User: How does a binder grip a site where oily side chains sit right beside acidic ones, so that covering the first risks stripping water from the second? The target is a DUF4365 domain-containing protein from Actinomycetes, and the binder is a nanobody.

Target sequence: MSDAASWQKERASYAHLLWLATQAGYRVADWTPDIDGVDATLRDGGLMVDLQLKCTMRPRVVDGDYAFDLDVATYNKLRDPLRSAPGYLALMIIDPDIEKWIVHDPQGVSLAVQGYWAVLQDEPPPVGKKRTAIRLPRHQVLDKAALDAMFDFSREMAQFGLGRGARA

Starting nanobody: QLQLVESGGGLVQPGGSLRLSCEASGFAVSELNNYWYRQAPGKQRELVAFILSFGAIRYADSVKGRFTISRDNAKNTVYLQMNSLRPEDTAIYYCVTKETIDKPITEYWGKGTPVTVSS

A model of the two together, with the target as the first chain:
Amino acid sequence: MSDAASWQKERASYAHLLWLATQAGYRVADWTPDIDGVDATLRDGGLMVDLQLKCTMRPRVVDGDYAFDLDVATYNKLRDPLRSAPGYLALMIIDPDIEKWIVHDPQGVSLAVQGYWAVLQDEPPPVGKKRTAIRLPRHQVLDKAALDAMFDFSREMAQFGLGRGARA
Amino acid sequence: QLQLVESGGGLVQPGGSLRLSCEASGFAVSELNNYWYRQAPGKQRELVAFILSFGAIRYADSVKGRFTISRDNAKNTVYLQMNSLRPEDTAIYYCVTKETIDKPITEYWGKGTPVTVSS
Repeated sequence: MSDAASWQKERASYAHLLWLATQAGYRVADWTPDIDGVDATLRDGGLMVDLQLKCTMRPRVVDGDYAFDLDVATYNKLRDPLRSAPGYLALMIIDPDIEKWIVHDPQGVSLAVQGYWAVLQDEPPPVGKKRTAIRLPRHQVLDKAALDAMFDFSREMAQFGLGRGARA
Repeated sequence: QLQLVESGGGLVQPGGSLRLSCEASGFAVSELNNYWYRQAPGKQRELVAFILSFGAIRYADSVKGRFTISRDNAKNTVYLQMNSLRPEDTAIYYCVTKETIDKPITEYWGKGTPVTVSS
């Protein structure tokens, strides 16, 4: 069993997001490697969504949810109510053995990565000093429907910005 | 098939409270985006609050701090708790669900429940 390097896990996480975004018709407007993760911005016309991608090979489960200890700086960045693009955490679960990440067969190639997500926009101040625990519901799989739901939020927030919510 | 029935409207004095209910049938409220709109006489319809399928909530500035949207999945019902009511809150309130999984977006509207805030 070989341990993947940090940069390899970051790229696998981004590749999974890029695959999903491309399939869903959303563009990746920006991405930046970060400590133990990736900052990514998705775009649909004038609407934007911000994701922090984190990766684990050893997922933790608490009361049926995935749980991840997120650094307070990242948490505060993504929960800020003044954000123009809503902030989300995406937790990518990847096999510890890098040799298993890509499966080739005659019908095609598949990536053995699964993602889960949680909204961080407008979340309360962190409880911990350096890290805060985030719960990711097991039913919130990072897929096309998840990206659609994220952009629903961006669209509806824009409708409130100028009193345009009355025009559905 | 898919229906929304509002209730809980009525006449109330300024400063009073009402809880509007929207009972849904034909779908689970937790799977779709849920909205409250209102329309006062002679005015355009306006969005009051929403709760999205994953739980994100927003309010119009005019009602922030006074109104609370919520849902009870077991009763398949969306609520709007309206506190500190003002005469300008007088309107017909509509429960709305939007289905965004398939394009184009499909909107389902209730018949509305009237709210009058008057001394």

Model: It has to match the nonpolar surface while leaving the acids either water or a polar partner. Every structure and outcome here reflects a computed view of the interface, not a laboratory measurement. Numbering runs sequentially along each chain, with no antibody scheme.

The target presents F153, M157 and F160 on a helical surface alongside D152 and E156, with Y88 and W117 on nearby strands. The nanobody meets the nonpolar part mainly with CDR2, and the two acids with CDR1 and CDR3.

User: The first trial makes F50I and R58N in the nanobody. Is this variant going to bind the target worse?

Model: Yes, it is predicted to bind far worse. In the starting CDR2, F50 rests against the target's F153, E156 and F160, while R58 lies along the target's F153, M157 and F160 and forms a salt bridge with its D122. The variant has no reliable placement on the target, so its contacts are unknown and neither edit can be singled out. The starting nanobody remains the working design.

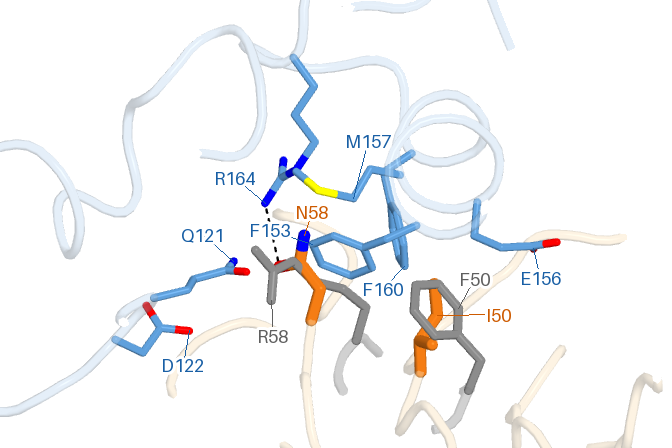
Binder edits R58N and F50I are shown with old side chains in gray, new ones in orange, and target residues including D122, F153 and F160 in blue. Here and below, any dashes link polar atoms that lie close in one sampled model; the text counts only contacts that most of the models share.

User: Is a variant with Y35K and L52F expected to keep, gain or lose binding?

Model: It is likely to lose a great deal. The binder's Y35, in CDR1, hydrogen-bonds to the target's E156, and its L52, in CDR2, leans on the target's F153. Lysine might seem a natural partner for glutamate, but no dependable complex emerges, and this trial cannot separate the two edits. The pair is dropped.

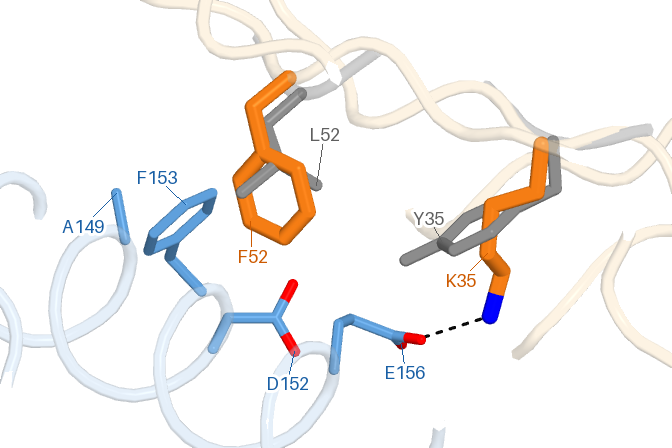
Binder edits L52F and Y35K appear beside the target's A149, D152, F153 and E156.

User: Does F50Y with I105V improve binding to the target?

Model: No, it makes predicted binding far worse. The binder's I105, in CDR3, only grazes the target's R155, whereas its F50 sits against the target's aromatic rings. That suggests the added hydroxyl is hard to accommodate, though with paired edits and no trustworthy pose this is only an inference. Neither edit is kept.

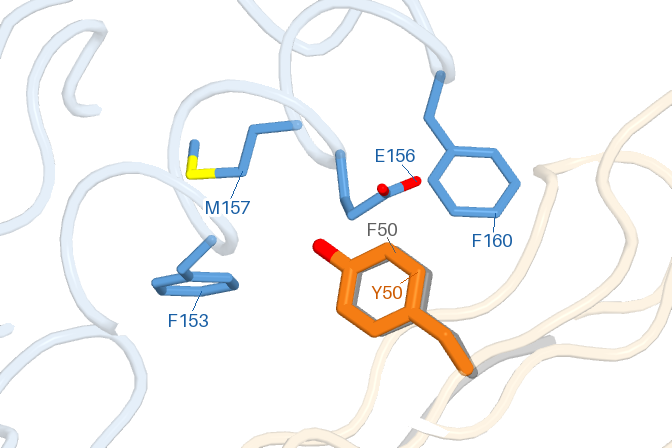
Binder edit F50Y is shown with the target's F153, E156, M157 and F160.

User: Do Y35H, F50K and R58T together improve complementarity at the interface?

Model: No, modelled binding worsens sharply. The edits replace the tyrosine that bonds to the target's E156 and two side chains covering its F153 and F160, and the variant cannot be placed with confidence. A lysine charge against that oily surface is plausibly costly, but any of the three edits may contribute. The working design stands.

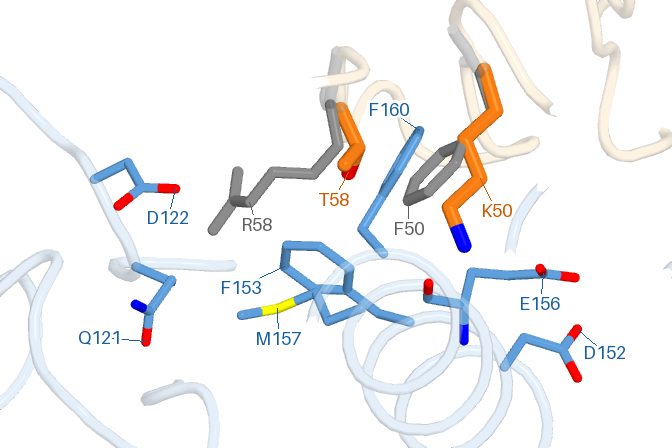
Binder edits R58T and F50K are shown near the target's D122, F153, E156 and F160, with the variant laid onto the earlier design's pose.

User: Does R58G with D102N do anything to binding at all?

Model: Yes, it is predicted to strengthen it. Glycine gives up the arginine's packing and its salt bridge to the target's D122, and merely brushes the target's F160. Elsewhere, the binder's L52 gains contact with the target's D152, while its K98 loses a salt bridge to the target's E156. Binder position 102, in CDR3, has no lasting contact before or after.

The contacts alone do not explain the gain. Perhaps removing a long side chain lets CDR2 settle more comfortably. Both edits enter the working design.

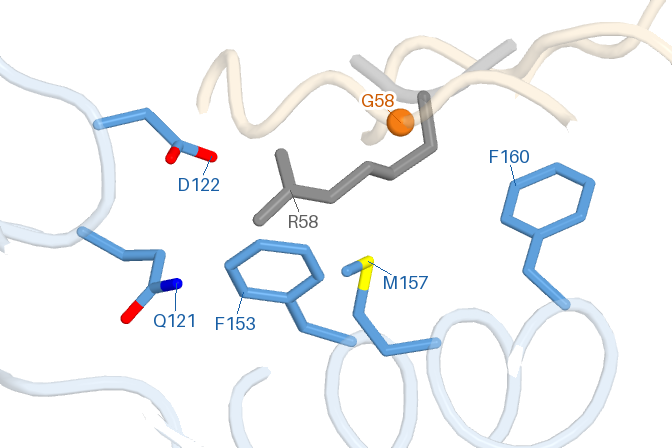
Binder edit R58G appears with the target's Q121, D122, F153, M157 and F160.

User: Do E31D, L52F and E99V make this binder stickier?

Model: Yes, stickier by prediction. The binder's F52 keeps the leucine's contacts with the target's D152 and F153 and also reaches its E156. The backbone of the binder's I57 gains a hydrogen bond to the target's Q121, and the binder's K98 regains its salt bridge, although its N33 and T100 let go of the target's D152.

Binder positions 31 in CDR1 and 99 in CDR3 make no persistent contact. The broader ring is therefore a tempting explanation, but E99V also removes a negative charge, which could help against an acidic site. All three edits are carried forward.

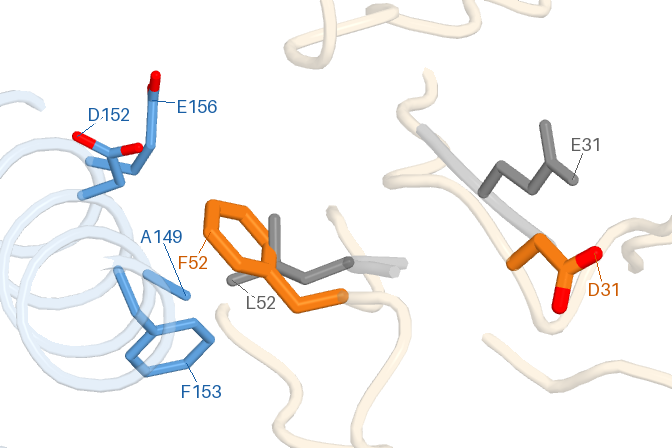
Binder edits L52F and E31D are shown with the target's A149, D152, F153 and E156.

User: Is the F50G variant going to bind worse?

Model: Yes, far worse in the prediction. The binder's F50 now spans the target's F153, E156, M157 and F160, and with glycine no convincing bound arrangement is found. This lone edit points to the ring as an anchor, probably because it fills the space over the helix. Phenylalanine stays.

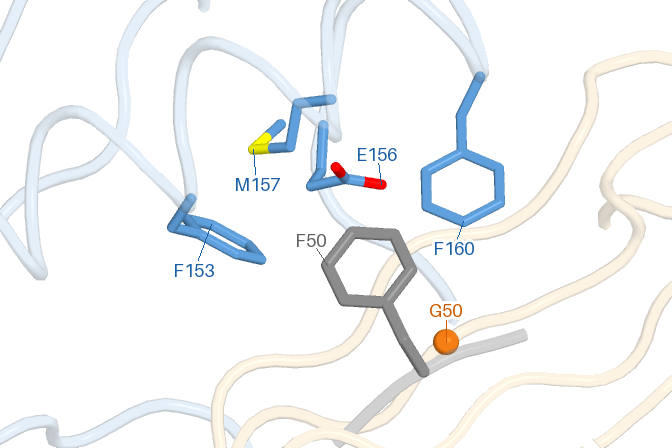
Binder edit F50G appears opposite the target's F153, E156, M157 and F160.

User: Should I expect A28T to keep, gain or lose binding?

Model: It is likely to gain binding. Neither alanine nor threonine at this CDR1 position holds a contact with the target, so the interface offers no explanation. A28T joins the working design.

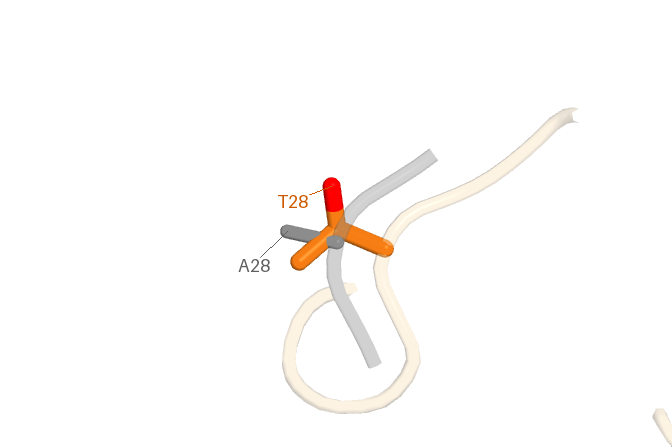
Binder edit A28T is shown with no target residue close enough to be drawn.

User: Does F52L with G58I improve binding?

Model: No, computed binding is far worse. The binder's L52 retains the target's F153 but loses its D152 and E156, while the binder's I58 presses against the target's F153, M157 and F160. The binder's N33 and T100 recover their hydrogen bonds to the target's D152, but its F50 parts from the target's M157 and its I57 from the target's Q121.

A smaller residue at 52 and a bulkier one at 58 may together undo the seating of CDR2. Both edits are discarded.

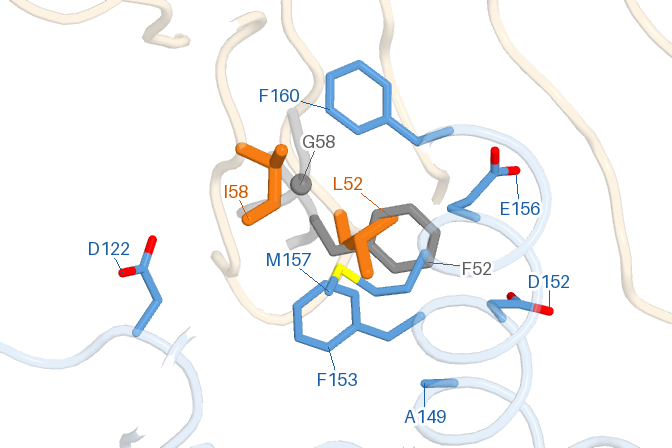
Binder edits F52L and G58I are shown among the target's D152, F153, E156, M157 and F160.

User: Does G58R alone improve complementarity?

Model: No, predicted binding worsens greatly. The glycine only skims the target's F153, M157 and F160. Arginine lies against the first two and hydrogen-bonds to the target's Q121, without recovering its earlier salt bridge. Added contact need not mean a better fit: crowding, or the cost of partly burying a charge, may outweigh it. With the position now isolated, glycine is preferred to arginine and stays.

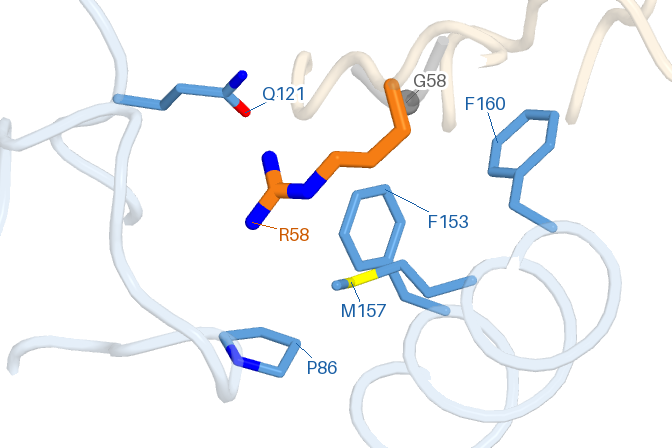
Binder edit G58R appears with the target's P86, Q121, F153, M157 and F160.

User: Do Y35V and T100N have any effect on binding?

Model: Yes, they are expected to weaken it severely. Valine loses both the tyrosine's hydrogen bond and its packing against the target's E156. Binder position 100, in CDR3, stays in glancing contact with the target's D152. The lost tyrosine is thus the likelier cause, though it is not isolated here. The working design is unchanged.

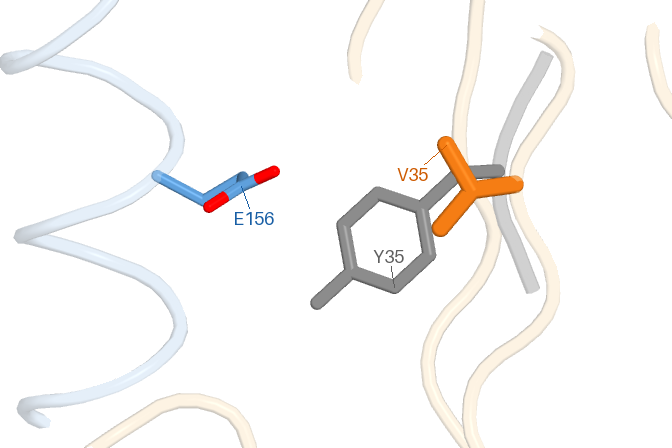
Binder edit Y35V is shown beside the target's E156.

User: Do Y35F, F52Y and F54L make the binder stickier?

Model: No, it is modelled as much less sticky. Y35F removes the hydroxyl that bonds to the target's E156, and F52Y adds one to the ring beside the target's D152 and F153. F54L shrinks a CDR2 side chain nestled among the target's Y88, W117, A149 and F153. Each edit looks conservative, yet together they leave no credible pose from which to apportion the loss. None is kept.

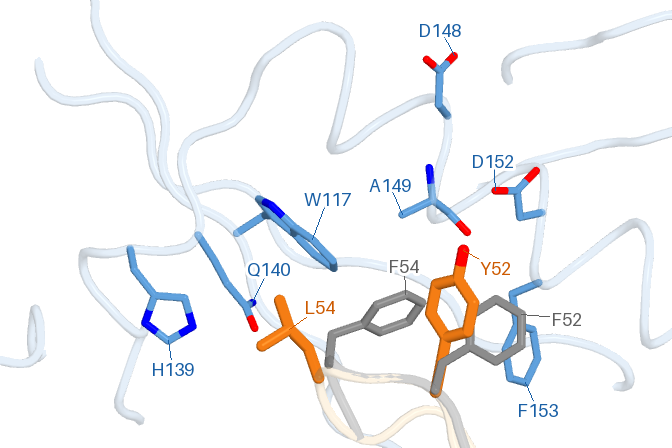
Binder edits F54L and F52Y are shown near the target's W117, A149, D152 and F153, with the variant laid onto the earlier design's pose.

User: Is a variant with F54R and Y59I going to bind worse?

Model: Yes, it is predicted to be far worse. The binder's Y59, in CDR2, has only a light touch on the target's F160, while its F54 occupies the largely aromatic patch around the target's Y88 and W117. A charged arginine probably suits that patch poorly, but the variant's placement is too uncertain to confirm this, and Y59I may contribute. Both edits are left behind.

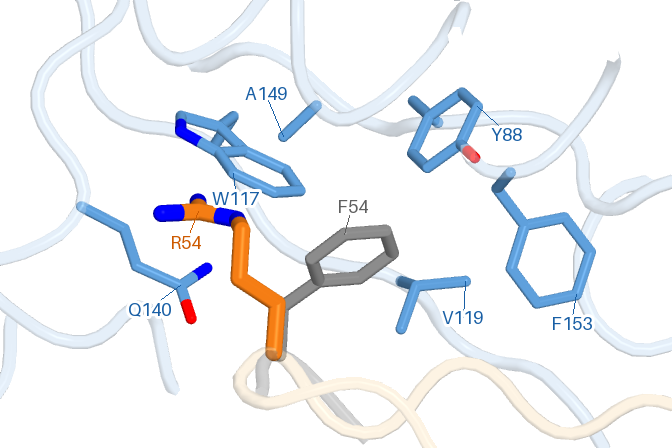
Binder edit F54R is shown near the target's Y88, W117, A149 and F153, with the variant laid onto the earlier design's pose.

User: With F52Y and K98R, is binding expected to hold, rise or fall?

Model: It is likely to fall. The binder's Y52 still sits against the target's D152 and F153 and now hydrogen-bonds to its E156, and R98 in CDR3 preserves the salt bridge to that glutamate. However, the binder's F54 loses contact with the target's F153. Accommodating either larger side chain may disturb the nearby packing. The working design keeps F52 and K98.

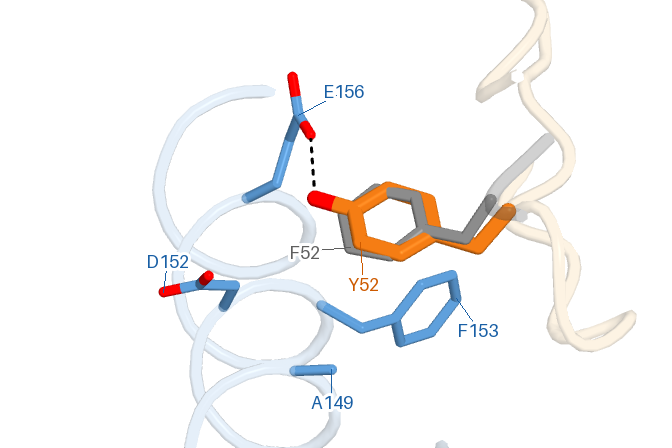
Binder edit F52Y appears with the target's A149, D152, F153 and E156.

User: Does A56K improve binding to the target?

Model: No, it makes modelled binding far worse. Like the alanine, this CDR2 lysine contacts the target's V119 and F153. It adds hydrogen bonds to the target's backbone at Q121 and D122 and a salt bridge to its E123. But the nanobody shifts: its F50 leaves the target's M157, its F54 leaves the target's Y88, and its I57 loses the backbone bond to the target's Q121. The new polar contacts seem to come at the expense of the overall fit, and alanine stays.

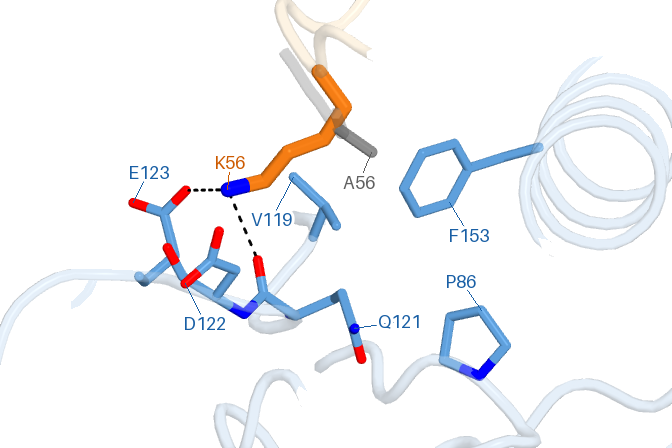
Binder edit A56K is shown with the target's V119, Q121, D122, E123 and F153.

User: Does Y35N improve complementarity with the target?

Model: No, predicted binding worsens. Tyrosine both leans on and hydrogen-bonds to the target's E156, whereas asparagine scarcely reaches it. The binder's framework residue L47 picks up contact with that glutamate, apparently without compensating. Polarity seems insufficient here without length, and the edit is not kept.

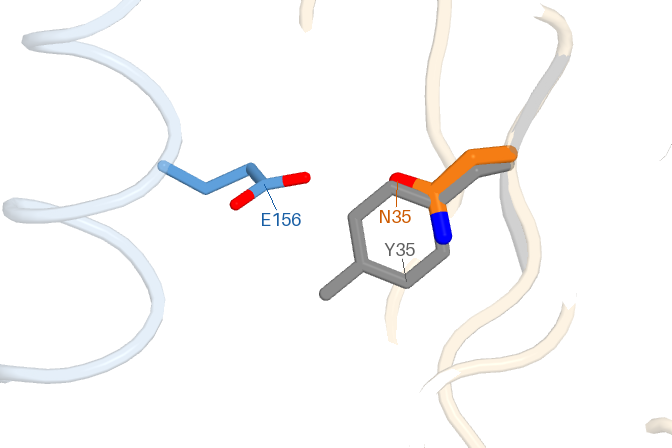
Binder edit Y35N appears beside the target's E156.

User: Which design comes out best overall?

Model: It is the working design carrying A28T, E31D, L52F, R58G, E99V and D102N. It is predicted to bind far better than the start, with a confidently modelled interface.

Final nanobody: QLQLVESGGGLVQPGGSLRLSCEASGFTVSDLNNYWYRQAPGKQRELVAFIFSFGAIGYADSVKGRFTISRDNAKNTVYLQMNSLRPEDTAIYYCVTKVTINKPITEYWGKGTPVTVSS

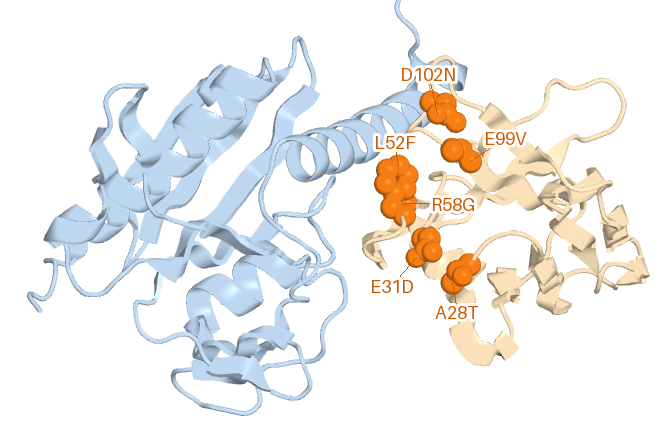
The whole final complex is shown with the target in pale blue, the binder in pale orange, and side chains that differ from the start as orange spheres.

User: What does this target want from a binder?

Model: The predictions favor phenylalanines at binder positions 50, 52 and 54, gathered around the target's F153. The first extends to the target's M157 and F160, the second to its D152 and E156, and the third to its Y88, W117 and A149. The binder's framework residues L47 and A60 add cover for the target's F160.

Beside those rings, they favor small binder residues, alanine at 56 and glycine at 58, probably so that CDR2 can sit close, with its I57 backbone bonded to the target's Q121. The target's E156 is best served by partners with reach: the binder's Y35 for a hydrogen bond and its K98 for a salt bridge. The binder's T28 is also favored, for no reason visible in the contacts.

The predictions disfavor shortening binder residue 35, adding bulk at 56 or 58, and variants that shrink, charge or hydroxylate the three rings, although most of those ring edits come mixed with others. An extra hydrogen bond or salt bridge is not expected to help if it unsettles the aromatic packing.